# Antibody Fv mutations at a helical site on a GYD domain-containing protein

An arginine flanked by acidic residues marks the site examined here, on a GYD domain-containing protein from a Deltaproteobacteria bacterium. Beside it lies a helical surface rich in alanine. All structures and binding outcomes below came from computation, not experiment.

Target sequence: MPVYVSLLRFTQQGVEAVKEQGSRMDRIKEAYRAAGGELIAYYATRGRYDGIAVYRMKDDAAAAAFCLAIMSKGNVRSETMRAFEEAEYREILGNLPS

Starting Fv: VH: QVQLQESGPGLVKPSETLSLTCTVSGGSLLLNLWSWIRQPPGKGLEWIGYITVSGGAVYNPSLRSRVTISVDTSKNQFSLKLSSVTAADTAVYYCAREALIPDSPDDERIIWGQGTMVTVSS VL: DIQMTQSPSSLSASVGDRVTITCQASQDIRGRLNWYQQKPGKAPKLLIYDADLLQTGVPSRFSGSGSGTDFTFTISSLQPEDIATYYCQQDYSGPYTFGLGTKVDIK

Folding the sequences together gives this model.
């Protein structure tokens, strides 16, 4: 349902464990499903951020709880945005007040 | 630290429903798989199924028609019901937590309860 | 279902010997394989996860290797406290399945 975008940075702990990132990725996908959502896409990035995750969650509270739980593990910090798919955004635009 | 405690009757009559509860303390239900595993006396381990906090359950196909796993987030509990039991269902039943994302570098990926013996007998 | 074929079913070795146990999956499970130690009357204890990663607190004499369908568990120097039954288990796809176990004894 609602789509979110999280911009990710490794903590020092996360950098030290980076060789395990492949197996961690598979389990992260399961974690999104376990929380009732779905990971749509993940991109490892270079620069200010180390990754971008695009995912669905039931609502804002579920997305917030998931992000807090992930950050509490100490390997990543995230900045999270509510995102709108094109069709959803077109509906928002169509409902603007006159 | 996550701790798991199985509870329920140790003796169940044939054809009745086996019902067990696992109480979770010291951790969140989020980011984990909550599993039931059993071991008949002198035999190997058989995975029964798991449930997630969202209520999604996955069952062993050999047991699927008789098994229900449920979660009660308000009590931090998950439970097992196995209907129409026979002597073949006599086993030690374990609940377990599989961490999809461990709580710390030292957290165990899988934590098991102590196990509870359930005997199916007249 | 992914079937796990574990061998041998039992073995006996001397203290200090290298012990090897194998596990074969009926289909590709990538690296999603766990190894457990179980002593009588106790719950299984996780030793190795993701085929080759040692759980914190497990002695370094235990190791695992493999990917795809063929996996190996090794005790580099068998100790008296290693008498137990060892199980492999895949967690790649539900239903998760276990090998039948390998009973390890000291001569």
């Amino acid at each position: 349902m609602p789509v979110y975008v999280s911009l990710l940075r490794f903590t020092q702990q996360g950098v030290e464990a980076v060789k395990e990132q492949g197996s961690r990725m598979d389990r992260i996908k399961e974690a999104y499903r376990a929380a009732g959502g779905e990971l749509i896409a993940y991109y490892a990035t270079r620069g200010r951020y180390d990754g971008i995750a695009v995912y669905r969650m039931k609502d804002d509270a579920a997305a917030a709880a998931f992000c807090l739980a992930i950050m509490s593990k100490g390997n990543v910090r995230s900045e999270t945005m509510r995102a709108f798919e094109e069709a959803e955004y077109r509906e928002i635009l169509g409902n603007l007040p006159s | 630290q996550v701790q798991l405690q199985e509870s329920g009757p140790g003796l169940v009559k044939p054809s009745e429903t086996l019902s067990l509860t696992c109480t979770v303390s010291g951790g969140s239900l989020l980011l984990n798989l909550w599993s039931w595993i059993r071991q008949p006396p002198g035999k190997g381990l058989e995975w029964i199924g798991y449930i997630t906090v969202s209520g999604g359950a996955v069952y062993n196909p050999s047991l699927r028609s008789r098994v229900t796993i449920s979660v009660d987030t308000s009590k931090n509990q998950f439970s097992l019901k196995l209907s129409s039991v026979t002597a073949a269902d006599t086993a030690v039943y374990y609940c377990a937590r599989e961490a999809l994302i461990p709580d710390s570098p030292d957290d165990e990926r899988i934590i098991w309860g102590q196990g509870t013996m359930v005997t199916v007998s007249s | 279902d992914i079937q796990m074929t574990q061998s041998p079913s039992s073995l006996s070795a001397s203290v200090g010997d290298r012990v090897t146990i194998t596990c074969q999956a009926s289909q590709d499970i990538r690296g999603r394989l766990n190894w457990y130690q179980q002593k009588p009357g106790k719950a299984p204890k996780l030793l190795i996860y993701d085929a080759d990663l040692l759980q914190t607190g497990v002695p370094s004499r235990f190791s695992g290797s493999g990917s795809g369908t063929d996996f190996t568990f090794t005790i580099s120097s068998l100790q008296p406290e290693d008498i137990a039954t060892y199980y492999c288990q895949q967690d790649y796809s539900g239903p998760y399945t276990f090998g039948l176990g390998t009973k390890v004894d000291i001569k």

Heavy- and light-chain residues carry the prefixes H: and L:, and unprefixed residues belong to the target. Numbering is sequential along each chain and follows no antibody scheme. Each design was made from, and compared with, the best one so far, called the template.

## 1. H:L31I, H:L33R, H:T52L and H:D103Q

In the starting Fv, H:Leu31 rested on Phe66, Ala69 and Ile70, and H:Leu33 grazed Glu30. H:Thr52 lay against Ala34 and hydrogen-bonded to its backbone, while H:Asp103 formed a salt bridge with Lys73. The calculation strongly disfavored the four mutations together and yielded no reliable complex. A hydroxyl and a salt bridge were removed as a hydrophobic contact was reshaped, so no single cause could be assigned.

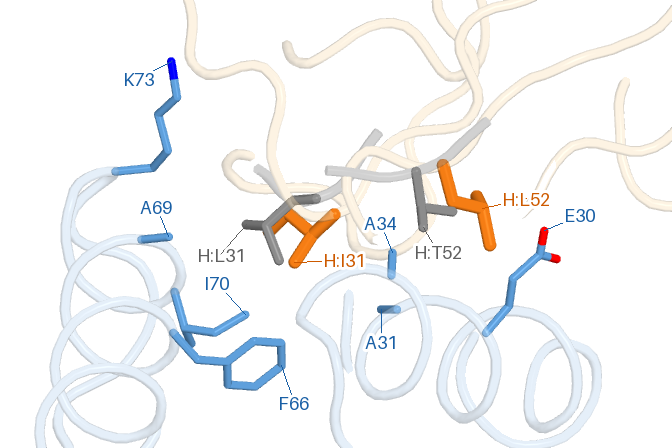
H:L31I and H:T52L with Ala34, Phe66, Ala69 and Ile70, showing old side chains in gray, new ones in orange and target residues in blue. These views use one predicted model apiece and draw its polar contacts as dashes; only those that persist from model to model count as bonds in the text.

## 2. H:L100F and H:P105L

Within CDR-H3, H:Leu100 packed against Glu30 and Ala31, whereas H:Pro105 had no persistent contact. This pair was heavily disfavored, and the Fv could not be placed with confidence. Phenylalanine may have been too bulky against the helix, or the loop may have needed the rigidity of proline.

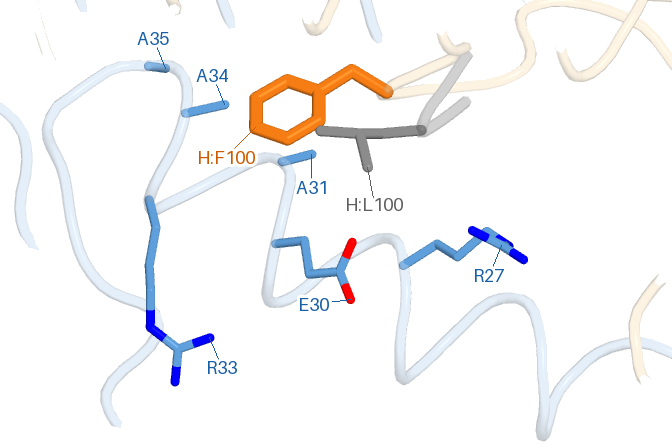
H:L100F, laid onto the template pose, near Glu30, Ala31 and Ala34.

## 3. H:L31Y

Tyrosine replaced the CDR-H1 leucine that covered Phe66, Ala69 and Ile70. This mutation alone was strongly disfavored by the calculation, leaving no dependable binding pose. The hydrophobic patch probably suited the shape of leucine and could not accommodate a long, rigid ring ending in a hydroxyl.

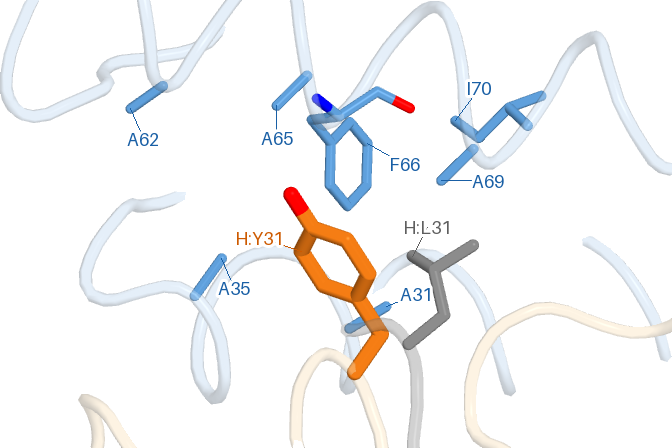
H:L31Y beside Phe66, Ala69 and Ile70.

## 4. L:Y96H

L:Tyr96, in CDR-L3, only brushed Glu30. The calculation favored histidine, and this design became the template. L:His96 made no lasting contact with the target, so the contacts did not explain the gain. A smaller ring may have eased packing among the antibody loops.

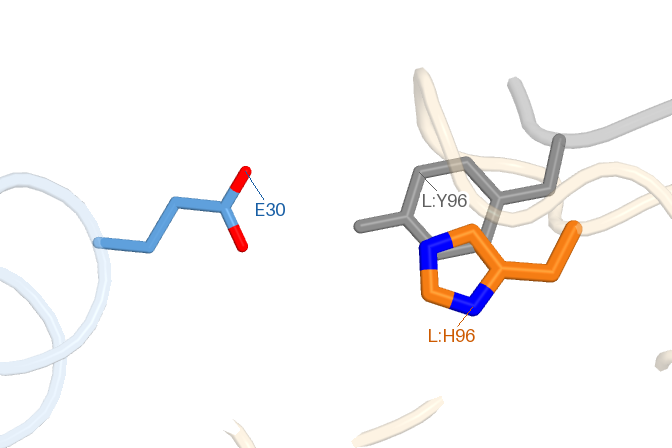
L:Y96H near Glu30.

## 5. H:S54Q, H:D103P, L:D50N and L:Y92A

H:Ser54 touched Ala35 and made two hydrogen bonds to the Ala34 backbone, one from its own main chain. In this template, H:Asp103 lay against Lys73 and Asn75, hydrogen-bonding to the latter. L:Asp50 paired with Arg27, and L:Tyr92 skimmed Glu30. The combination was sharply disfavored and gave no credible pose. Losing polar interactions in three separate loops may have been too costly.

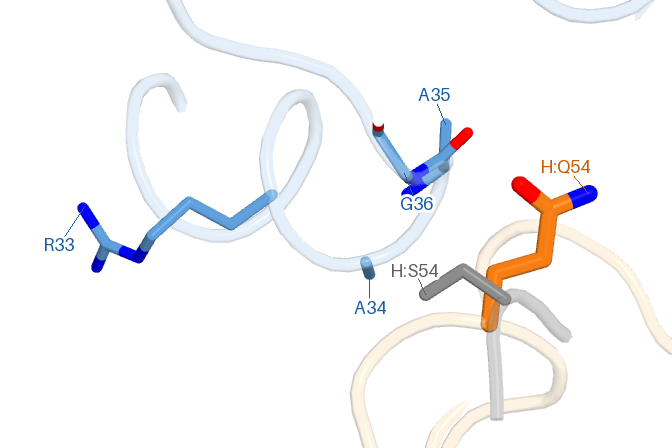
H:S54Q beside Ala34, Ala35 and Gly36.

## 6. H:S54A

This mutation removed the hydroxyl from the CDR-H2 serine that contacted Ala34 and Ala35. The calculation was indifferent, and the template was retained. H:Ala54 kept the main-chain hydrogen bond to Ala34 and the packing on Ala35, suggesting that the side-chain hydrogen bond had contributed little.

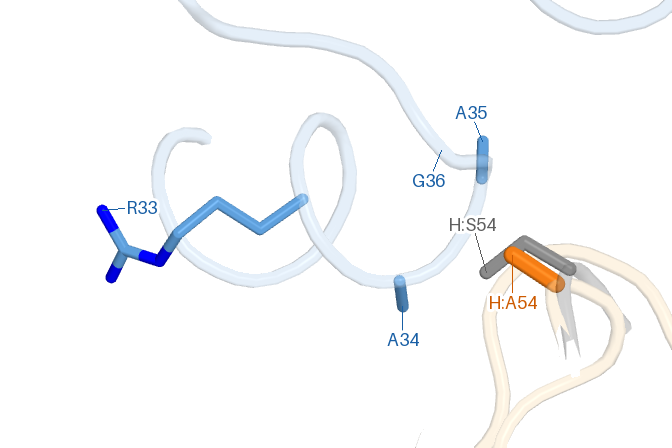
H:S54A beside Ala34, Ala35 and Gly36.

## 7. H:D103N

The aspartate that touched Lys73 and hydrogen-bonded to Asn75 was exchanged for its neutral amide. The design was neither favored nor disfavored and was not carried forward. H:Asn103 still leaned on Lys73 but lost its Asn75 contacts. A negative charge thus appeared unnecessary here, despite the nearby lysine.

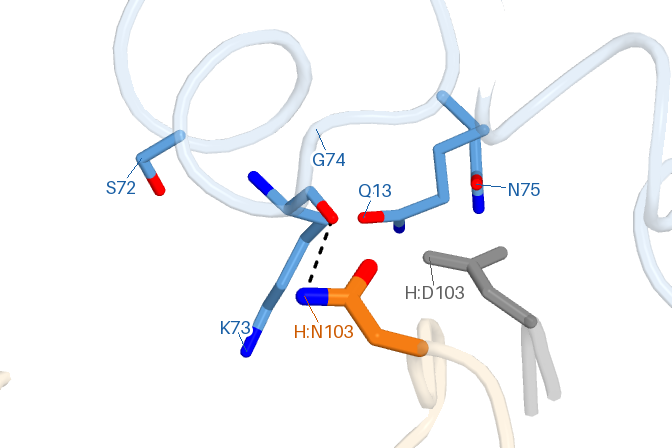
H:D103N near Lys73, Gly74 and Asn75.

## 8. H:S54V, H:S104R, H:R109D and L:Y92G

H:Ser54 engaged Ala34 and Ala35, and L:Tyr92 lightly touched Glu30. Neither H:Ser104 nor H:Arg109 had a stable contact in this template. The calculation disfavored the set by a wide margin, with no trustworthy pose. Valine may have crowded the end of the target helix, but the charge changes in CDR-H3 or the flexible glycine could equally have disturbed the loops.

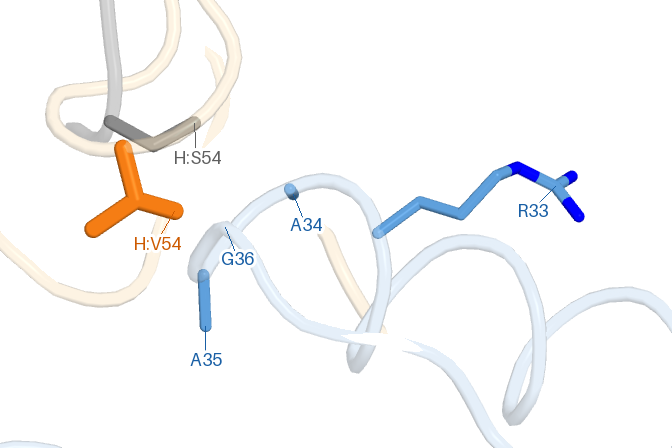
H:S54V, laid onto the template pose, beside Ala34 and Ala35.

## 9. H:P102F

H:Pro102 sat in CDR-H3 without consistently reaching the target. Phenylalanine was favored by the calculation and entered the template. H:Phe102 packed on Arg27 and made a backbone hydrogen bond to Gln21, while neighboring H:Asp103 gained a salt bridge with Arg24. Aromatic rings pack well against arginine, and removing proline also frees a backbone NH and lets a loop adjust. Either effect may have helped.

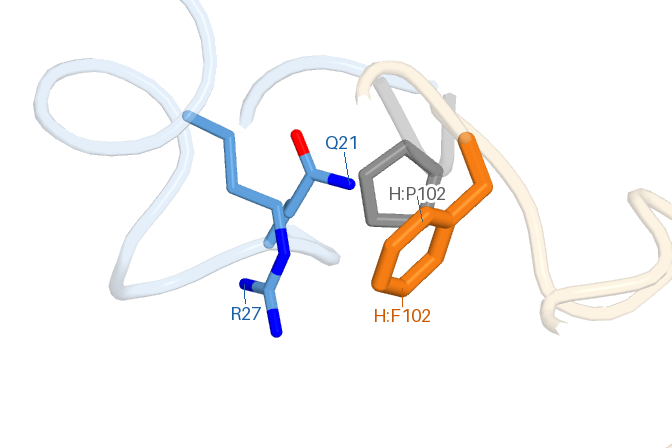
H:P102F with Gln21 and Arg27.

## 10. H:D103N and L:R32Y

H:Asp103 now paired with Arg24 and hydrogen-bonded to Asn75. L:Arg32 formed a salt bridge with Glu30 but lay against Arg27, bringing two positive charges together. The calculation favored the double mutation, which became the template.

L:Tyr32 packed on Asp26 and Arg27 and hydrogen-bonded to Asp26 and the Ser23 backbone. H:Asn103 rested on Lys73 and hydrogen-bonded to its backbone and to Asn75. L:Asp91 gained a backbone hydrogen bond to Arg27. Both mutated residues gave up their salt bridges, L:Asp50 and H:Phe102 lost their Arg27 contacts, and H:Ile101 lost a backbone hydrogen bond to Lys73. Since H:D103N had been neutral on an earlier template, relief of charge repulsion by tyrosine was the likelier explanation.

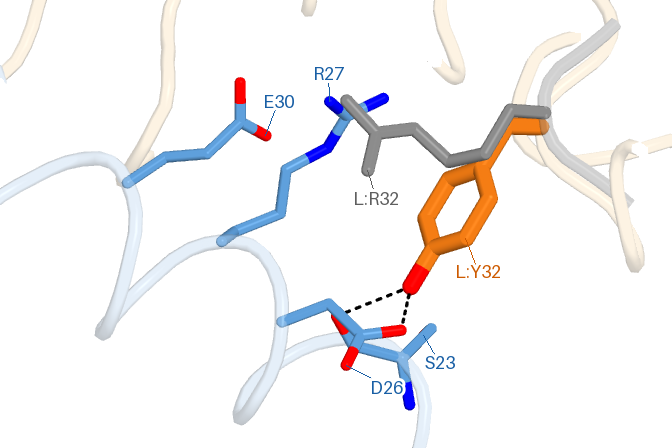
L:R32Y among Ser23, Asp26, Arg27 and Glu30.

## 11. H:G56L and L:H96W

Neither H:Gly56 nor L:His96 had a sustained contact with the target. Enlarging both was strongly disfavored by the calculation. H:Leu56 only grazed Arg33, and L:Trp96 made no regular contact. H:Glu98 gained a salt bridge with Arg27, while L:Asp91 lost its backbone hydrogen bond to that residue. The added bulk may have shifted the loops around Arg27, although the two mutations were not separated here.

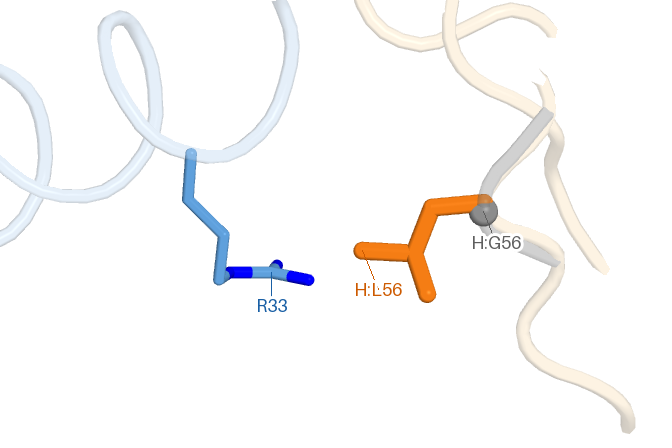
H:G56L near Arg33.

## 12. H:S54A, H:G56L, H:S104P and L:G31K

Of these four positions, only H:Ser54 steadily contacted the target, at Ala34 and Ala35. The calculation favored the combination, and all four mutations were carried forward. H:Ala54 packed on Ala35 without the former hydrogen bonds, and the other three made no persistent contacts.

The contacts therefore left the gain unexplained. Adding a proline and replacing two glycines may have stiffened the loops, but no one mutation could be credited. The tolerance of H:Leu56 here also cast suspicion on L:Trp96 in design 11.

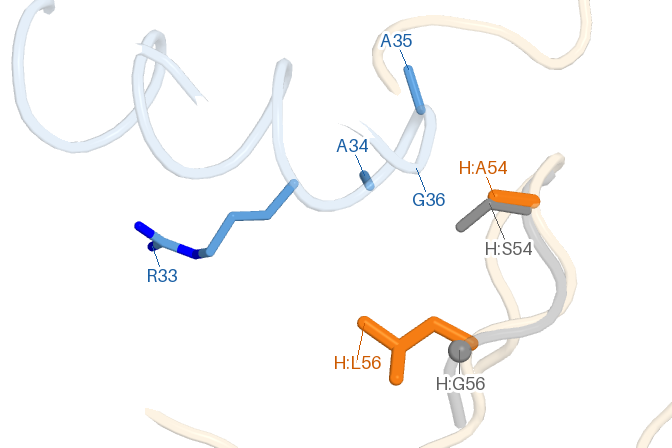
H:S54A and H:G56L near Arg33, Ala34 and Ala35.

## 13. H:T52S and L:Y92K

H:Thr52 packed on Ala34 and hydrogen-bonded to its backbone, while L:Tyr92 no longer had a steady contact. The calculation rated this design about level with the template, which stayed in place. H:Ser52 preserved both interactions, L:Lys92 just reached Glu30, and H:Ala54 regained the main-chain hydrogen bond to Ala34. The methyl group of threonine appeared dispensable when the hydroxyl remained.

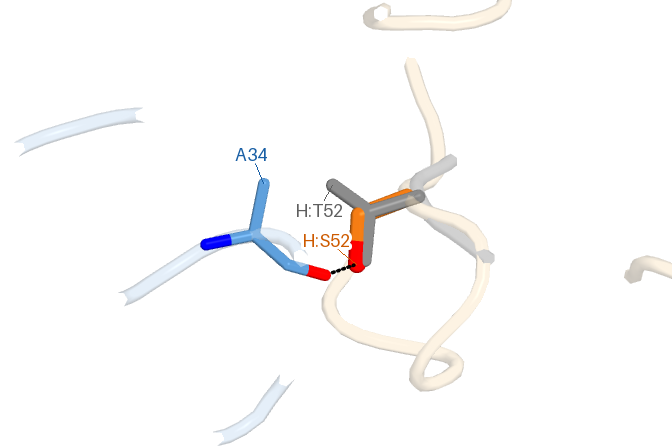
H:T52S against Ala34.

## 14. H:L31P, H:T52I, H:L100I and H:N103S

H:Leu31 covered Phe66, Ala69, Ile70 and Lys73, and H:Leu100 covered Glu30 and Ala31. H:Thr52 hydrogen-bonded to the Ala34 backbone, and H:Asn103 to Asn75 and the Lys73 backbone. Mutating all four was heavily disfavored, and no convincing complex emerged. Two hydrophobic contacts were reshaped, a hydroxyl was removed and a polar side chain was shortened, any of which could have contributed.

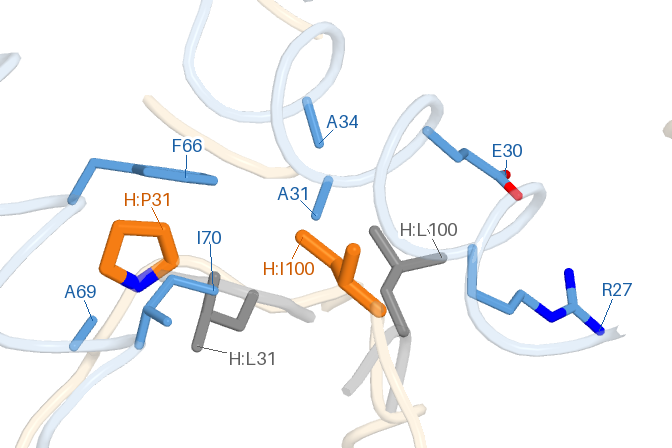
H:L31P and H:L100I, laid onto the template pose, with Glu30, Ala31, Phe66, Ala69 and Ile70.

## 15. L:Y32R

This mutation restored arginine in place of the tyrosine that packed on Asp26 and Arg27 and hydrogen-bonded to Asp26. The reversion was disfavored by the calculation. Salt bridges returned between L:Arg32 and Glu30 and between L:Asp50 and Arg27. However, the two arginines again lay together, and L:Asp91 lost its backbone hydrogen bond to Arg27. This single change supported the inference from design 10 that a neutral ring suited the position better than a positive charge.

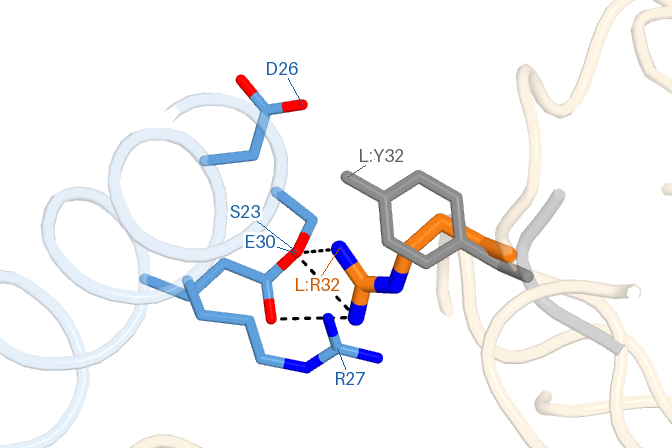
L:Y32R among Ser23, Asp26, Arg27 and Glu30.

## 16. H:E108P and L:H96W

H:Glu108 and L:His96 both lacked stable target contacts. The calculation strongly disfavored their joint replacement. Neither new residue engaged the target, yet H:Arg97 came close to the like-charged Lys73. At Arg27, the L:Asp50 salt bridge returned and the L:Asp91 backbone hydrogen bond disappeared. These changes suggested an indirect effect on loop position, which either mutation might have caused.

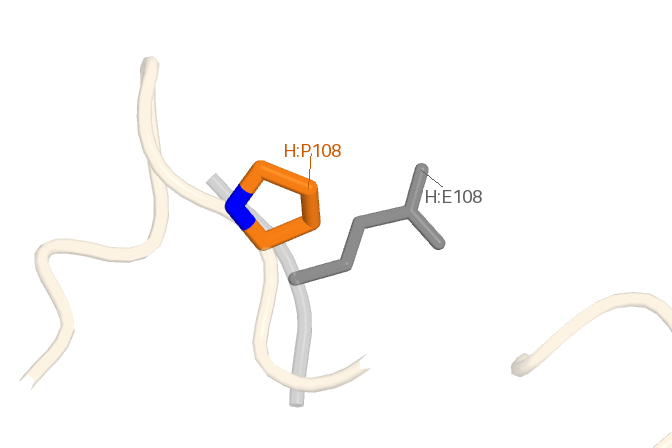
Close-up of H:E108P, with no target residue near enough to be drawn.

## 17. H:L31E, H:T52I, H:N103G and L:D91N

H:Leu31 occupied the patch around Phe66 and Ile70, H:Thr52 hydrogen-bonded to Ala34, and H:Asn103 to Lys73 and Asn75. L:Asp91 held Arg27 through a salt bridge and a backbone hydrogen bond. This design was severely disfavored and had no reliable pose. Placing a carboxylate on a hydrophobic patch and neutralizing the partner of Arg27 were both plausible causes, as were the lost hydrogen bonds.

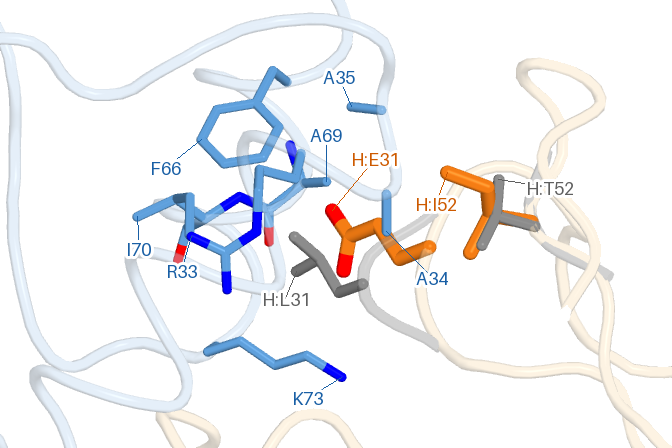
H:L31E and H:T52I, laid onto the template pose, with Ala34, Phe66, Ala69, Ile70 and Lys73.

## 18. L:H96W

Tryptophan alone replaced L:His96, which had no lasting target contact. The calculation disfavored it, though less severely than the paired mutations of designs 11 and 16. L:Trp96 also stayed clear of the target, and a new hydrogen bond from H:Asn103 to Gln13 did not account for the decline. Since histidine outperformed both tyrosine and tryptophan, space within the Fv may have been limited here.

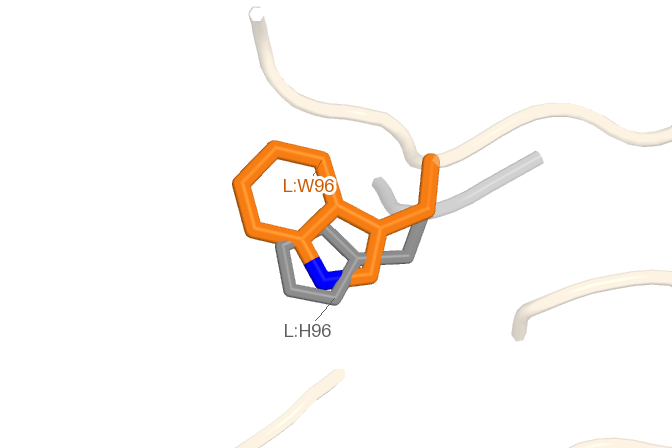
Close-up of L:H96W, with no target residue near enough to be drawn.

## The resulting Fv and what the predictions favored

Design 12 was the best overall and was strongly favored over the starting Fv, with a confidently predicted interface. It carried H:S54A, H:G56L, H:P102F, H:D103N, H:S104P, L:G31K, L:R32Y and L:Y96H.

Final Fv: VH: QVQLQESGPGLVKPSETLSLTCTVSGGSLLLNLWSWIRQPPGKGLEWIGYITVAGLAVYNPSLRSRVTISVDTSKNQFSLKLSSVTAADTAVYYCAREALIFNPPDDERIIWGQGTMVTVSS VL: DIQMTQSPSSLSASVGDRVTITCQASQDIRKYLNWYQQKPGKAPKLLIYDADLLQTGVPSRFSGSGSGTDFTFTISSLQPEDIATYYCQQDYSGPHTFGLGTKVDIK

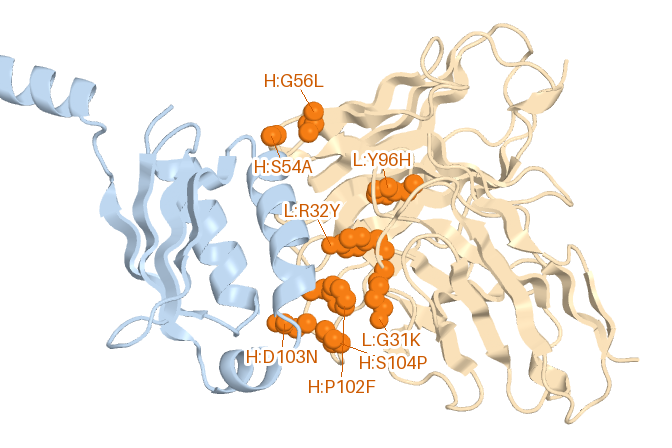
The final complex, with the target in pale blue, the Fv in pale orange and side chains that differ from the start as orange spheres.

Around Arg27, the predictions favored a neutral aromatic residue, L:Tyr32, alongside the acidic partner L:Asp91. Asp26 took a hydrogen bond from that tyrosine and a salt bridge from L:Arg30. H:Arg109 remained near Arg27, an apparently tolerated repulsion.

Aliphatic side chains carried the hydrophobic interface. H:Leu30 and H:Leu31 covered Ala65, Phe66, Ala69 and Ile70, while H:Leu100 and H:Ile101 met around Ala31. Every design that changed H:Leu31 or H:Leu100 was strongly disfavored, although only H:L31Y was tested alone.

Near Ala34 and Ala35, the predictions accepted threonine or serine at H:52 and serine or alanine at H:54. Larger residues there appeared only in strongly disfavored combinations. Lys73 and Asn75 were served by a neutral amide at H:103, and phenylalanine was preferred to proline at H:102, although its initial packing did not persist. The clearest features to avoid, according to the predictions, were tyrosine at H:31, arginine at L:32 and a ring larger than histidine at L:96.